Substitutions in a two-helix minibinder against a PaaI family thioesterase

Target, a PaaI family thioesterase from Bacillaceae: MGEPSKGNELLQVITEGKQPPNCDLTLQIEANYAQDGIARGVWKVDEKFINGIGVAMGGFVTSAADIMMAYAISSKLSIGQSFASIDLHTTFHRPVRLGDVQVEAKVDRIGKKTAYVLADLFQNDKKVASVVSSVMIL

Starting binder, 82 residues: GEEEELRRQRRESEEDFAELLRAMERHFERLVAEIREEAGGGDEEAEEFIAALRRRHIQAVQFIIRFGERFIAELEAAAAAQ

The predicted pose of the binder on its target:
Amino acid sequence: MGEPSKGNELLQVITEGKQPPNCDLTLQIEANYAQDGIARGVWKVDEKFINGIGVAMGGFVTSAADIMMAYAISSKLSIGQSFASIDLHTTFHRPVRLGDVQVEAKVDRIGKKTAYVLADLFQNDKKVASVVSSVMIL
Amino acid sequence: GEEEELRRQRRESEEDFAELLRAMERHFERLVAEIREEAGGGDEEAEEFIAALRRRHIQAVQFIIRFGERFIAELEAAAAAQ
Repeated sequence: MGEPSKGNELLQVITEGKQPPNCDLTLQIEANYAQDGIARGVWKVDEKFINGIGVAMGGFVTSAADIMMAYAISSKLSIGQSFASIDLHTTFHRPVRLGDVQVEAKVDRIGKKTAYVLADLFQNDKKVASVVSSVMIL
Repeated sequence: GEEEELRRQRRESEEDFAELLRAMERHFERLVAEIREEAGGGDEEAEEFIAALRRRHIQAVQFIIRFGERFIAELEAAAAAQ
């Protein structure tokens, strides 16, 4: 997984049931919608994500968003295009605990060379985290 | 000709990065508003959280500005080497 995913290939996870990348399987995140710059899915948080104080480690929270952002931006890219993140910034609103976390990512704007991508994570109908990323389109 | 095309590419890149920076600012303002609304105003912990987010936001904006300047400089250098 050294290169960014190509648009069509990643979306085949949803449209054709292709096996997701290993990072999706490791994180236990399932993308189930990706169209028009919006992606949605569920992150199944179990005991292996929980840190020593009883909440999900922040790095895993950011990773779940990062995965969903890839589906969102891939849905806006042409065949042959890829992207590379310039940055990822996470705001932790509430602790994440055991159970399902709903993840929604959105391409906020896309230009010829850059895009701004957002993600919101919800647990029990409350926003637990928001993540933003500036990306280069390659 | 080629000089006109390079000028156009530079302007498009400058506009693209400017739009990116504006999107970052709009999102930051919305995030602050959401935190304040949820806290109900006058919440000292919420304001400390916002202050930390603002410091990080400023650093992110500064980095993107420098990143965009480097990108444009590299575009111009590649054109000059032709």

The site covered several target strands and their adjoining loops. It offered packing surfaces at Ile86, His89, Thr91, Thr114, Tyr116 and Met136, along with positive charges at Arg94, Arg109, Lys112, Lys113 and Lys127. The binder's first helix lay across Thr114 and Tyr116 and paired acidic side chains with several of those charges. Its second helix covered Ile86, His89, Thr91 and Met136.

All structures and outcomes here were predicted by a model, and no binding was measured. Each round started from the best design so far, called the template.

1. Changing binder Leu53 to Val and Phe71 to Tyr was favored by the calculation. Leu53 had rested against target Thr91, which the shorter valine only grazed. Tyr71 kept the contact with target Met136 but no longer packed against Lys113, and binder Arg56 lost its hydrogen bond to the backbone of target Thr90. These losses did not explain the gain, and neither substitution was tested alone. Both entered the template.

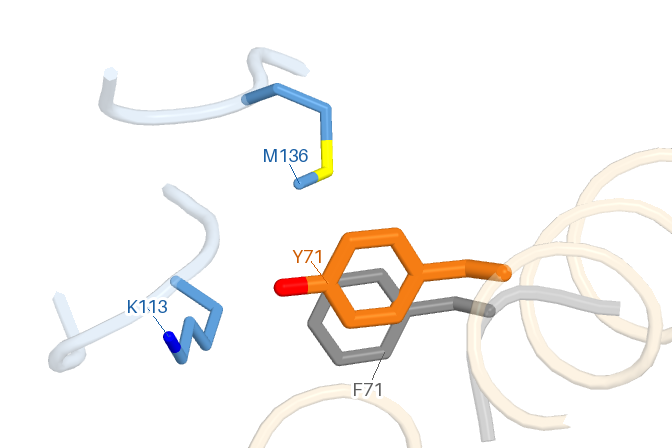
Binder Phe71 to Tyr near target Lys113 and Met136, with the old side chain gray, the new one orange and target residues blue. Throughout, dashed lines are the polar contacts of just the one model drawn; the description keeps to bonds found in a majority of the models.

2. Binder Phe63 to His, in the second helix, was expected to help. Phenylalanine had packed against target Ile86, whereas histidine made light contact with both Ile86 and Asp87. A smaller, polar ring may have better suited a spot where a hydrophobic residue adjoined an acidic one. His63 was carried forward.

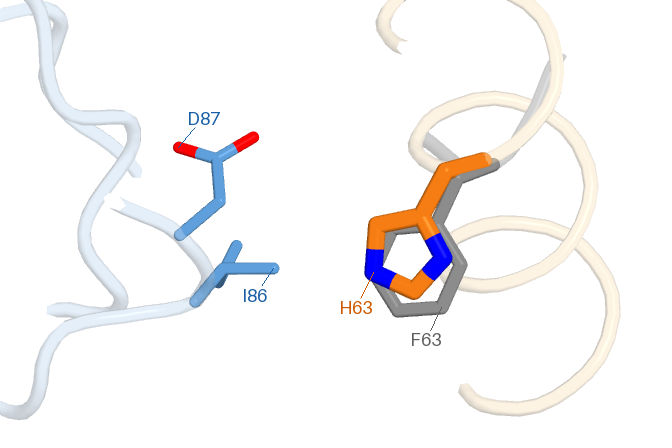
Binder Phe63 to His beside target Ile86 and Asp87.

3. The calculation disfavored binder His63 to Ile. Histidine's light contacts with target Ile86 and Asp87 disappeared, and isoleucine found no lasting partner. Its branched, nonpolar side chain probably had neither the shape nor the polarity for this spot, so the template kept His63.

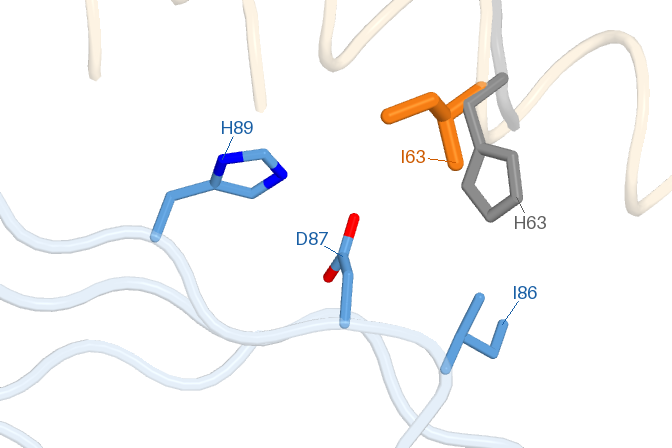
Binder His63 to Ile with target Ile86, Asp87 and His89.

4. Together, binder Glu34 to Val and Glu38 to Ala were expected to hurt badly. These first-helix glutamates had formed salt bridges with target Lys127 and Arg94, respectively. Without them the model could not place the binder reliably, so no new contacts could be read. Removing two acids facing a basic patch was a plausible cause, though their shares could not be separated. Neither substitution was kept.

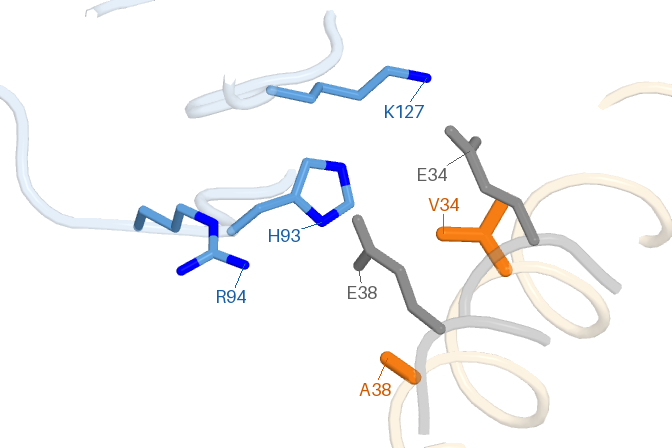
Binder Glu34 to Val and Glu38 to Ala with target His93, Arg94 and Lys127.

5. Binder Glu19 to Asp and Glu38 to Asp were favored as a pair. Each kept its negative charge but lost a methylene group, and the respective salt bridges to target Arg109 and Arg94 faded to marginal contacts. Binder Arg8 also no longer sat close to the like-charged target Lys112. Reduced repulsion may have contributed, but the contacts gave no clear explanation. Both aspartates joined the template, so those two bridges appeared dispensable.

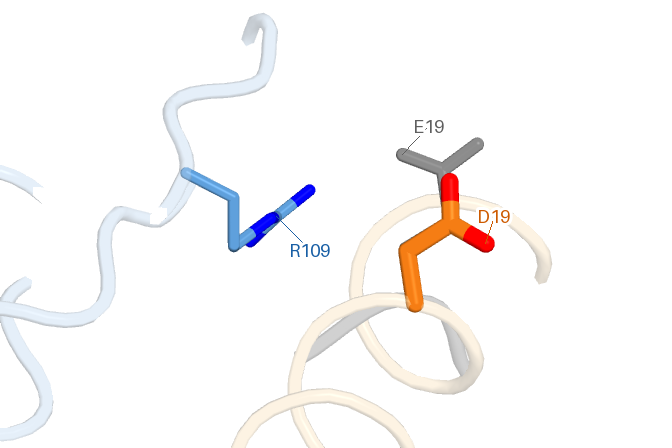
Binder Glu19 to Asp beside target Arg109.

6. Binder His63 to Ile, tried on the updated template, was again disfavored. As before, histidine brushed target Ile86 and Asp87, while isoleucine held no consistent contact. The repeat supported a preference for histidine over isoleucine here, and His63 stayed.

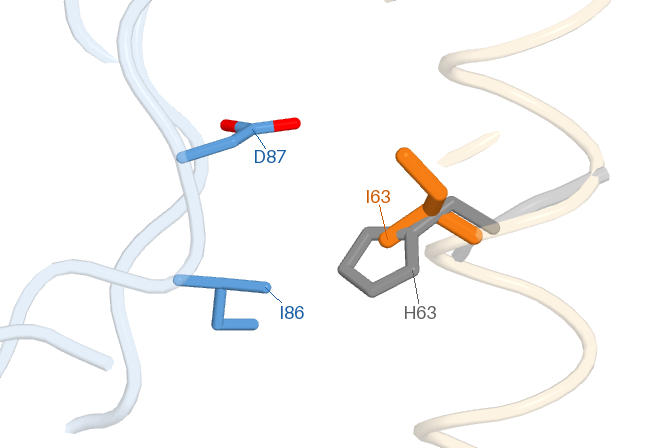
Binder His63 to Ile next to target Ile86 and Asp87.

7. Binder Ala80 to Leu left the prediction essentially unchanged. This position lay near the end of the second helix, where neither side chain engaged the target. The added hydrophobic bulk apparently had no target surface to cover, and the template retained alanine.

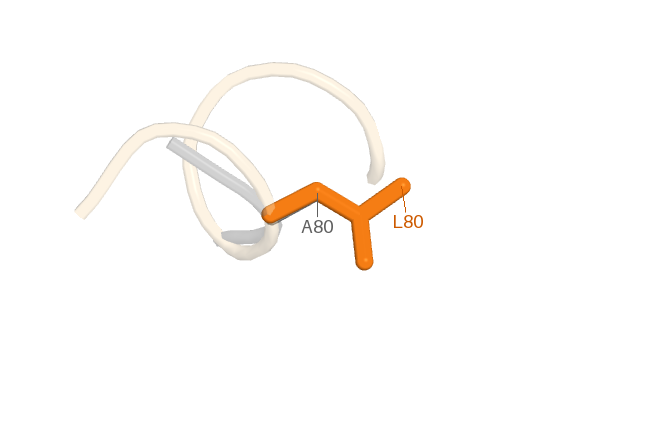
Binder Ala80 to Leu, with no target residue near enough to be drawn.

8. The calculation strongly disfavored binder Asp16 to Asn combined with Phe49 to Leu. Asp16 had formed a salt bridge with target Arg109 and hydrogen bonds to the backbone of Lys112, Lys113 and Thr114. Neutral asparagine kept those backbone bonds but lost the bridge and a contact with target Gly111. On the second helix, Leu49 scarcely reached target Thr91, where the phenyl ring had rested. New contacts from binder Glu12, including a salt bridge to target Lys113, did not compensate. The lost charge, the lost packing or both could have been responsible, and the pair was dropped.

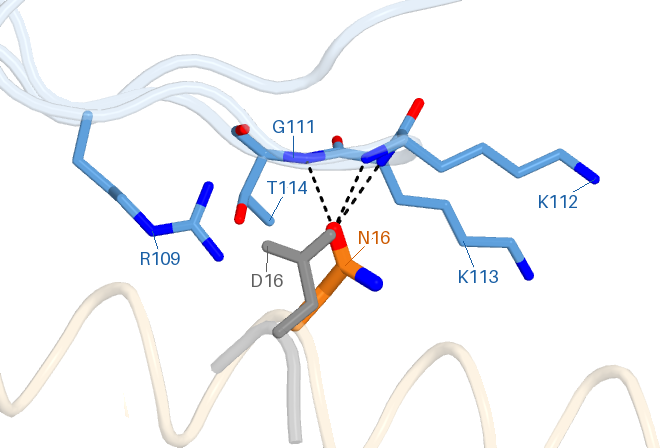
Binder Asp16 to Asn among target Arg109, Gly111, Lys112, Lys113 and Thr114.

9. Binder Ala60 to Val was expected to hurt. Both residues sat against target His89, so the extra bulk brought no new partner. Valine may have crowded a close approach between helix and strand, and its branching also makes it a poorer helix former than alanine. Ala60 remained.

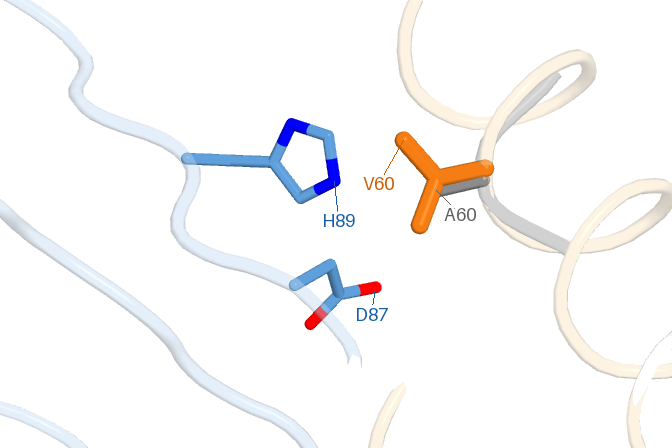
Binder Ala60 to Val near target Asp87 and His89.

10. Combining binder Met24 to Leu with Ala60 to Val was heavily disfavored. Leu24 still lay against target Tyr116, as methionine had, but Val60 now lost His89 and only skimmed target Asp87. The penalty exceeded that of Val60 alone, suggesting that Leu24 added a cost, at least in this combination. Flexible methionine may have fitted the tyrosine ring better than branched leucine. The template did not change.

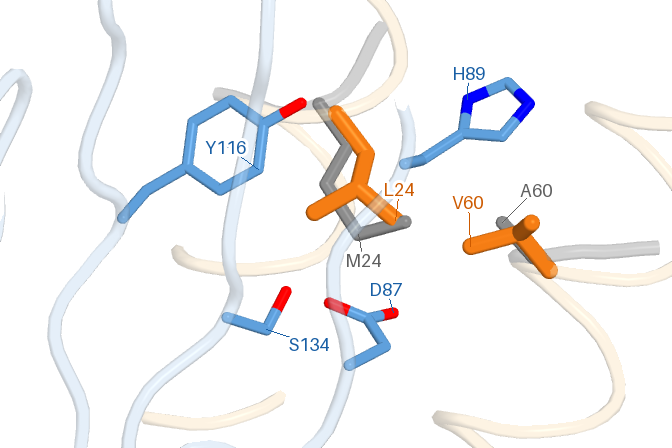
Binder Met24 to Leu and Ala60 to Val with target Asp87, His89, Tyr116 and Ser134.

11. Binder Ile64 to Met and Phe67 to Tyr were jointly expected to hurt. Met64 preserved the contact with target Ile86 and also reached Ser134, while Tyr67 covered Ile86 and Met136 as phenylalanine had. Farther away, binder Glu34 stopped packing against target Lys127. Placing a hydroxyl on a hydrophobic patch might have been costly, but the contacts did not single out a cause. Both substitutions were discarded.

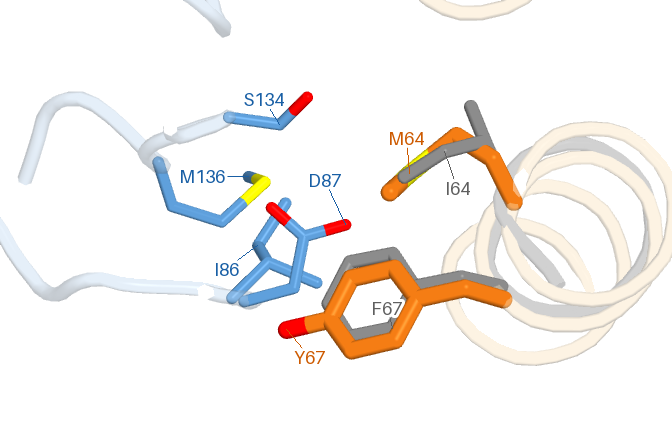
Binder Ile64 to Met and Phe67 to Tyr with target Ile86, Asp87, Ser134 and Met136.

12. The calculation favored binder Gln59 to Arg together with Gly68 to Met. Neither position made a persistent target contact before or after, so direct interactions did not account for the result. Replacing glycine within a helix often stabilizes it, which offered one possible reason, although Arg59 could also have contributed. Both were taken into the template.

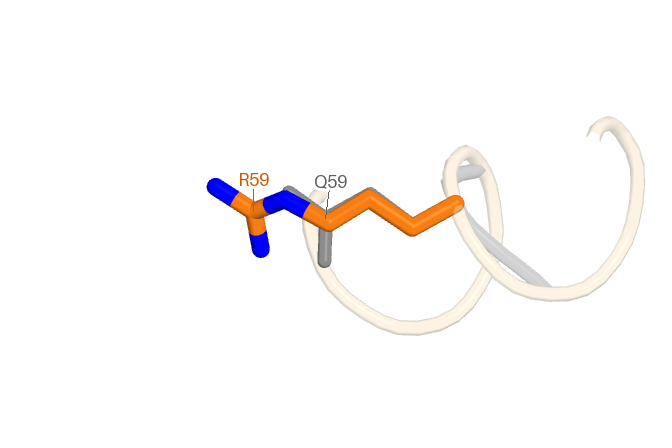
Binder Gln59 to Arg, with no target residue close enough to show.

13. Binder Leu20 to Tyr was expected to hurt severely. Leucine had nestled against target Thr114, Tyr116 and Ser134 from the middle of the first helix. With tyrosine, the model gave no dependable binding arrangement. The large, rigid ring probably did not fit the space that leucine filled, and Leu20 was retained.

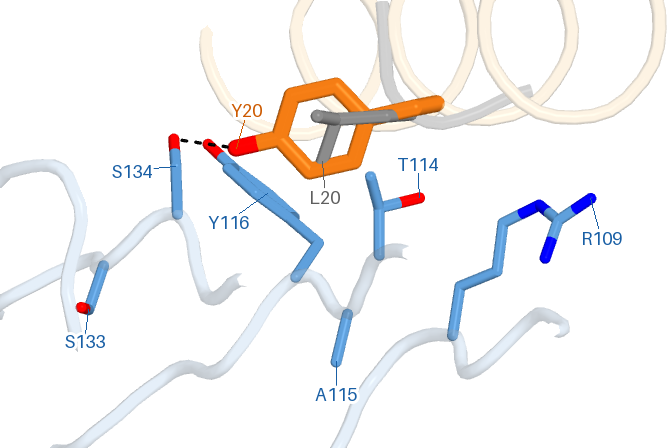
Binder Leu20 to Tyr amid target residues including Arg109, Thr114, Tyr116 and Ser134.

14. Binder Leu20 to Met paired with Arg56 to Asn was disfavored. Methionine kept leucine's partners and also reached target Arg109. In this template, Arg56 lay against target His89 and hydrogen-bonded to Thr91 and the Thr90 backbone, all of which the shorter asparagine lost. Elsewhere, binder Phe17 gained contact with target Met136, and binder Asp19 formed a salt bridge with target Arg109. Losing the arginine's interactions may have outweighed these gains, but a cost from Met20 could not be excluded. Neither was adopted.

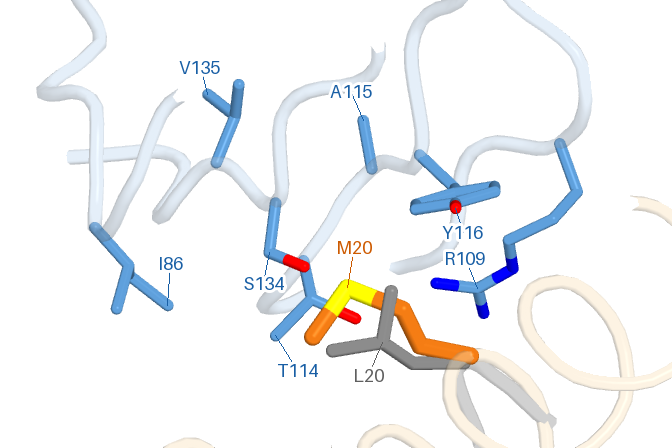
Binder Leu20 to Met with nearby target residues including Arg109, Thr114, Tyr116 and Ser134.

15. Binder Glu34 to Arg was strongly disfavored by the calculation. A salt bridge with target Lys127 gave way to two positive charges close together, and binder Leu31 lost its contact with target Thr91. Along with round 4, this suggested that an acid at position 34 was valuable, though repulsion probably added to the penalty here. Glu34 stayed in the template.

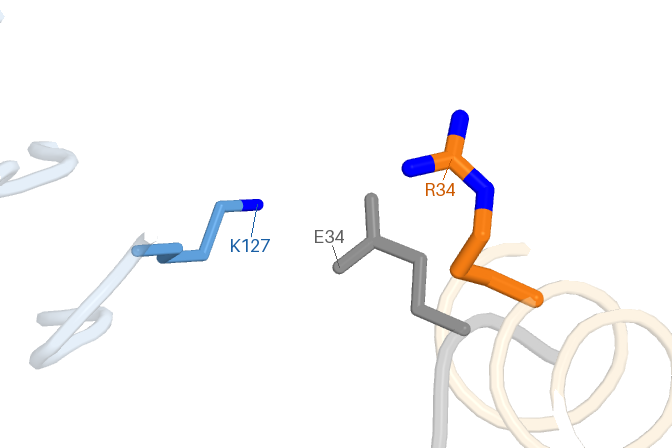
Binder Glu34 to Arg beside target Lys127.

16. Binder Glu14 to Gln made no appreciable difference to the prediction. Neither residue at this first-helix position was in regular contact with the target, so removing the charge apparently cost the interface nothing. The substitution was not carried forward.

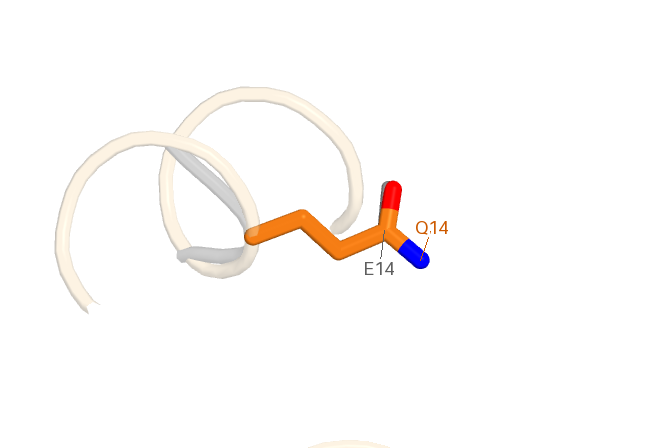
Binder Glu14 to Gln, with no target residue within drawing range.

The best design overall was the template from round 12: GEEEELRRQRRESEEDFADLLRAMERHFERLVAEIREDAGGGDEEAEEFIAAVRRRHIRAVQHIIRFMERYIAELEAAAAAQ

It carried Glu19 to Asp, Glu38 to Asp, Leu53 to Val, Gln59 to Arg, Phe63 to His, Gly68 to Met and Phe71 to Tyr. The calculation favored it over the start by a wide margin and modelled its interface with confidence. In that model, binder His63 packed against target Ile86, Tyr71 hydrogen-bonded to target Lys113, and Arg30 formed a salt bridge with target Asp108. Binder Arg8 was again near target Lys112, which weakened reduced repulsion as an explanation for round 5.

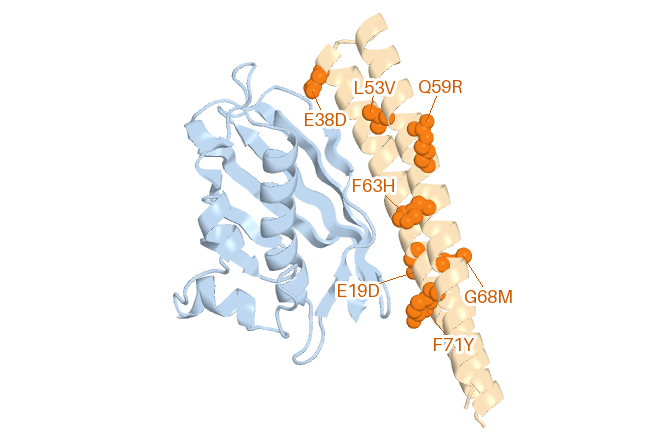
The final complex, with the target pale blue, the binder pale orange and side chains that differ from the start shown as orange spheres.

For this target, the predictions favored a first helix with closely fitted packing residues between acidic anchors. Binder Asp16 engaged target Arg109 and the backbone from Lys112 to Thr114, while binder Glu34 paired with target Lys127. Between them, binder Leu20, Ala23, Met24 and His27 gathered around target Tyr116. On the second helix, the preferred pattern was a small Ala60 against target His89, a polar His63 beside target Ile86 and Asp87, and a long Arg56 reaching target Thr90 and Thr91. Binder Phe49, Ile64, Phe67 and Tyr71 supplied further packing. Single substitutions supported the preferences at positions 20, 34, 60 and 63, whereas the others rested on paired changes or contacts alone.

The predictions argued against tyrosine at binder position 20, a positive charge at 34, valine at 60 and isoleucine at 63. They also disfavored the pairs that removed the charge at 16 or shortened the side chain at 56. They did not reward every salt bridge, since shorter acids at 19 and 38 were favored together, and the gain from Arg59 with Met68 suggested that positions outside the contact surface also deserved attention.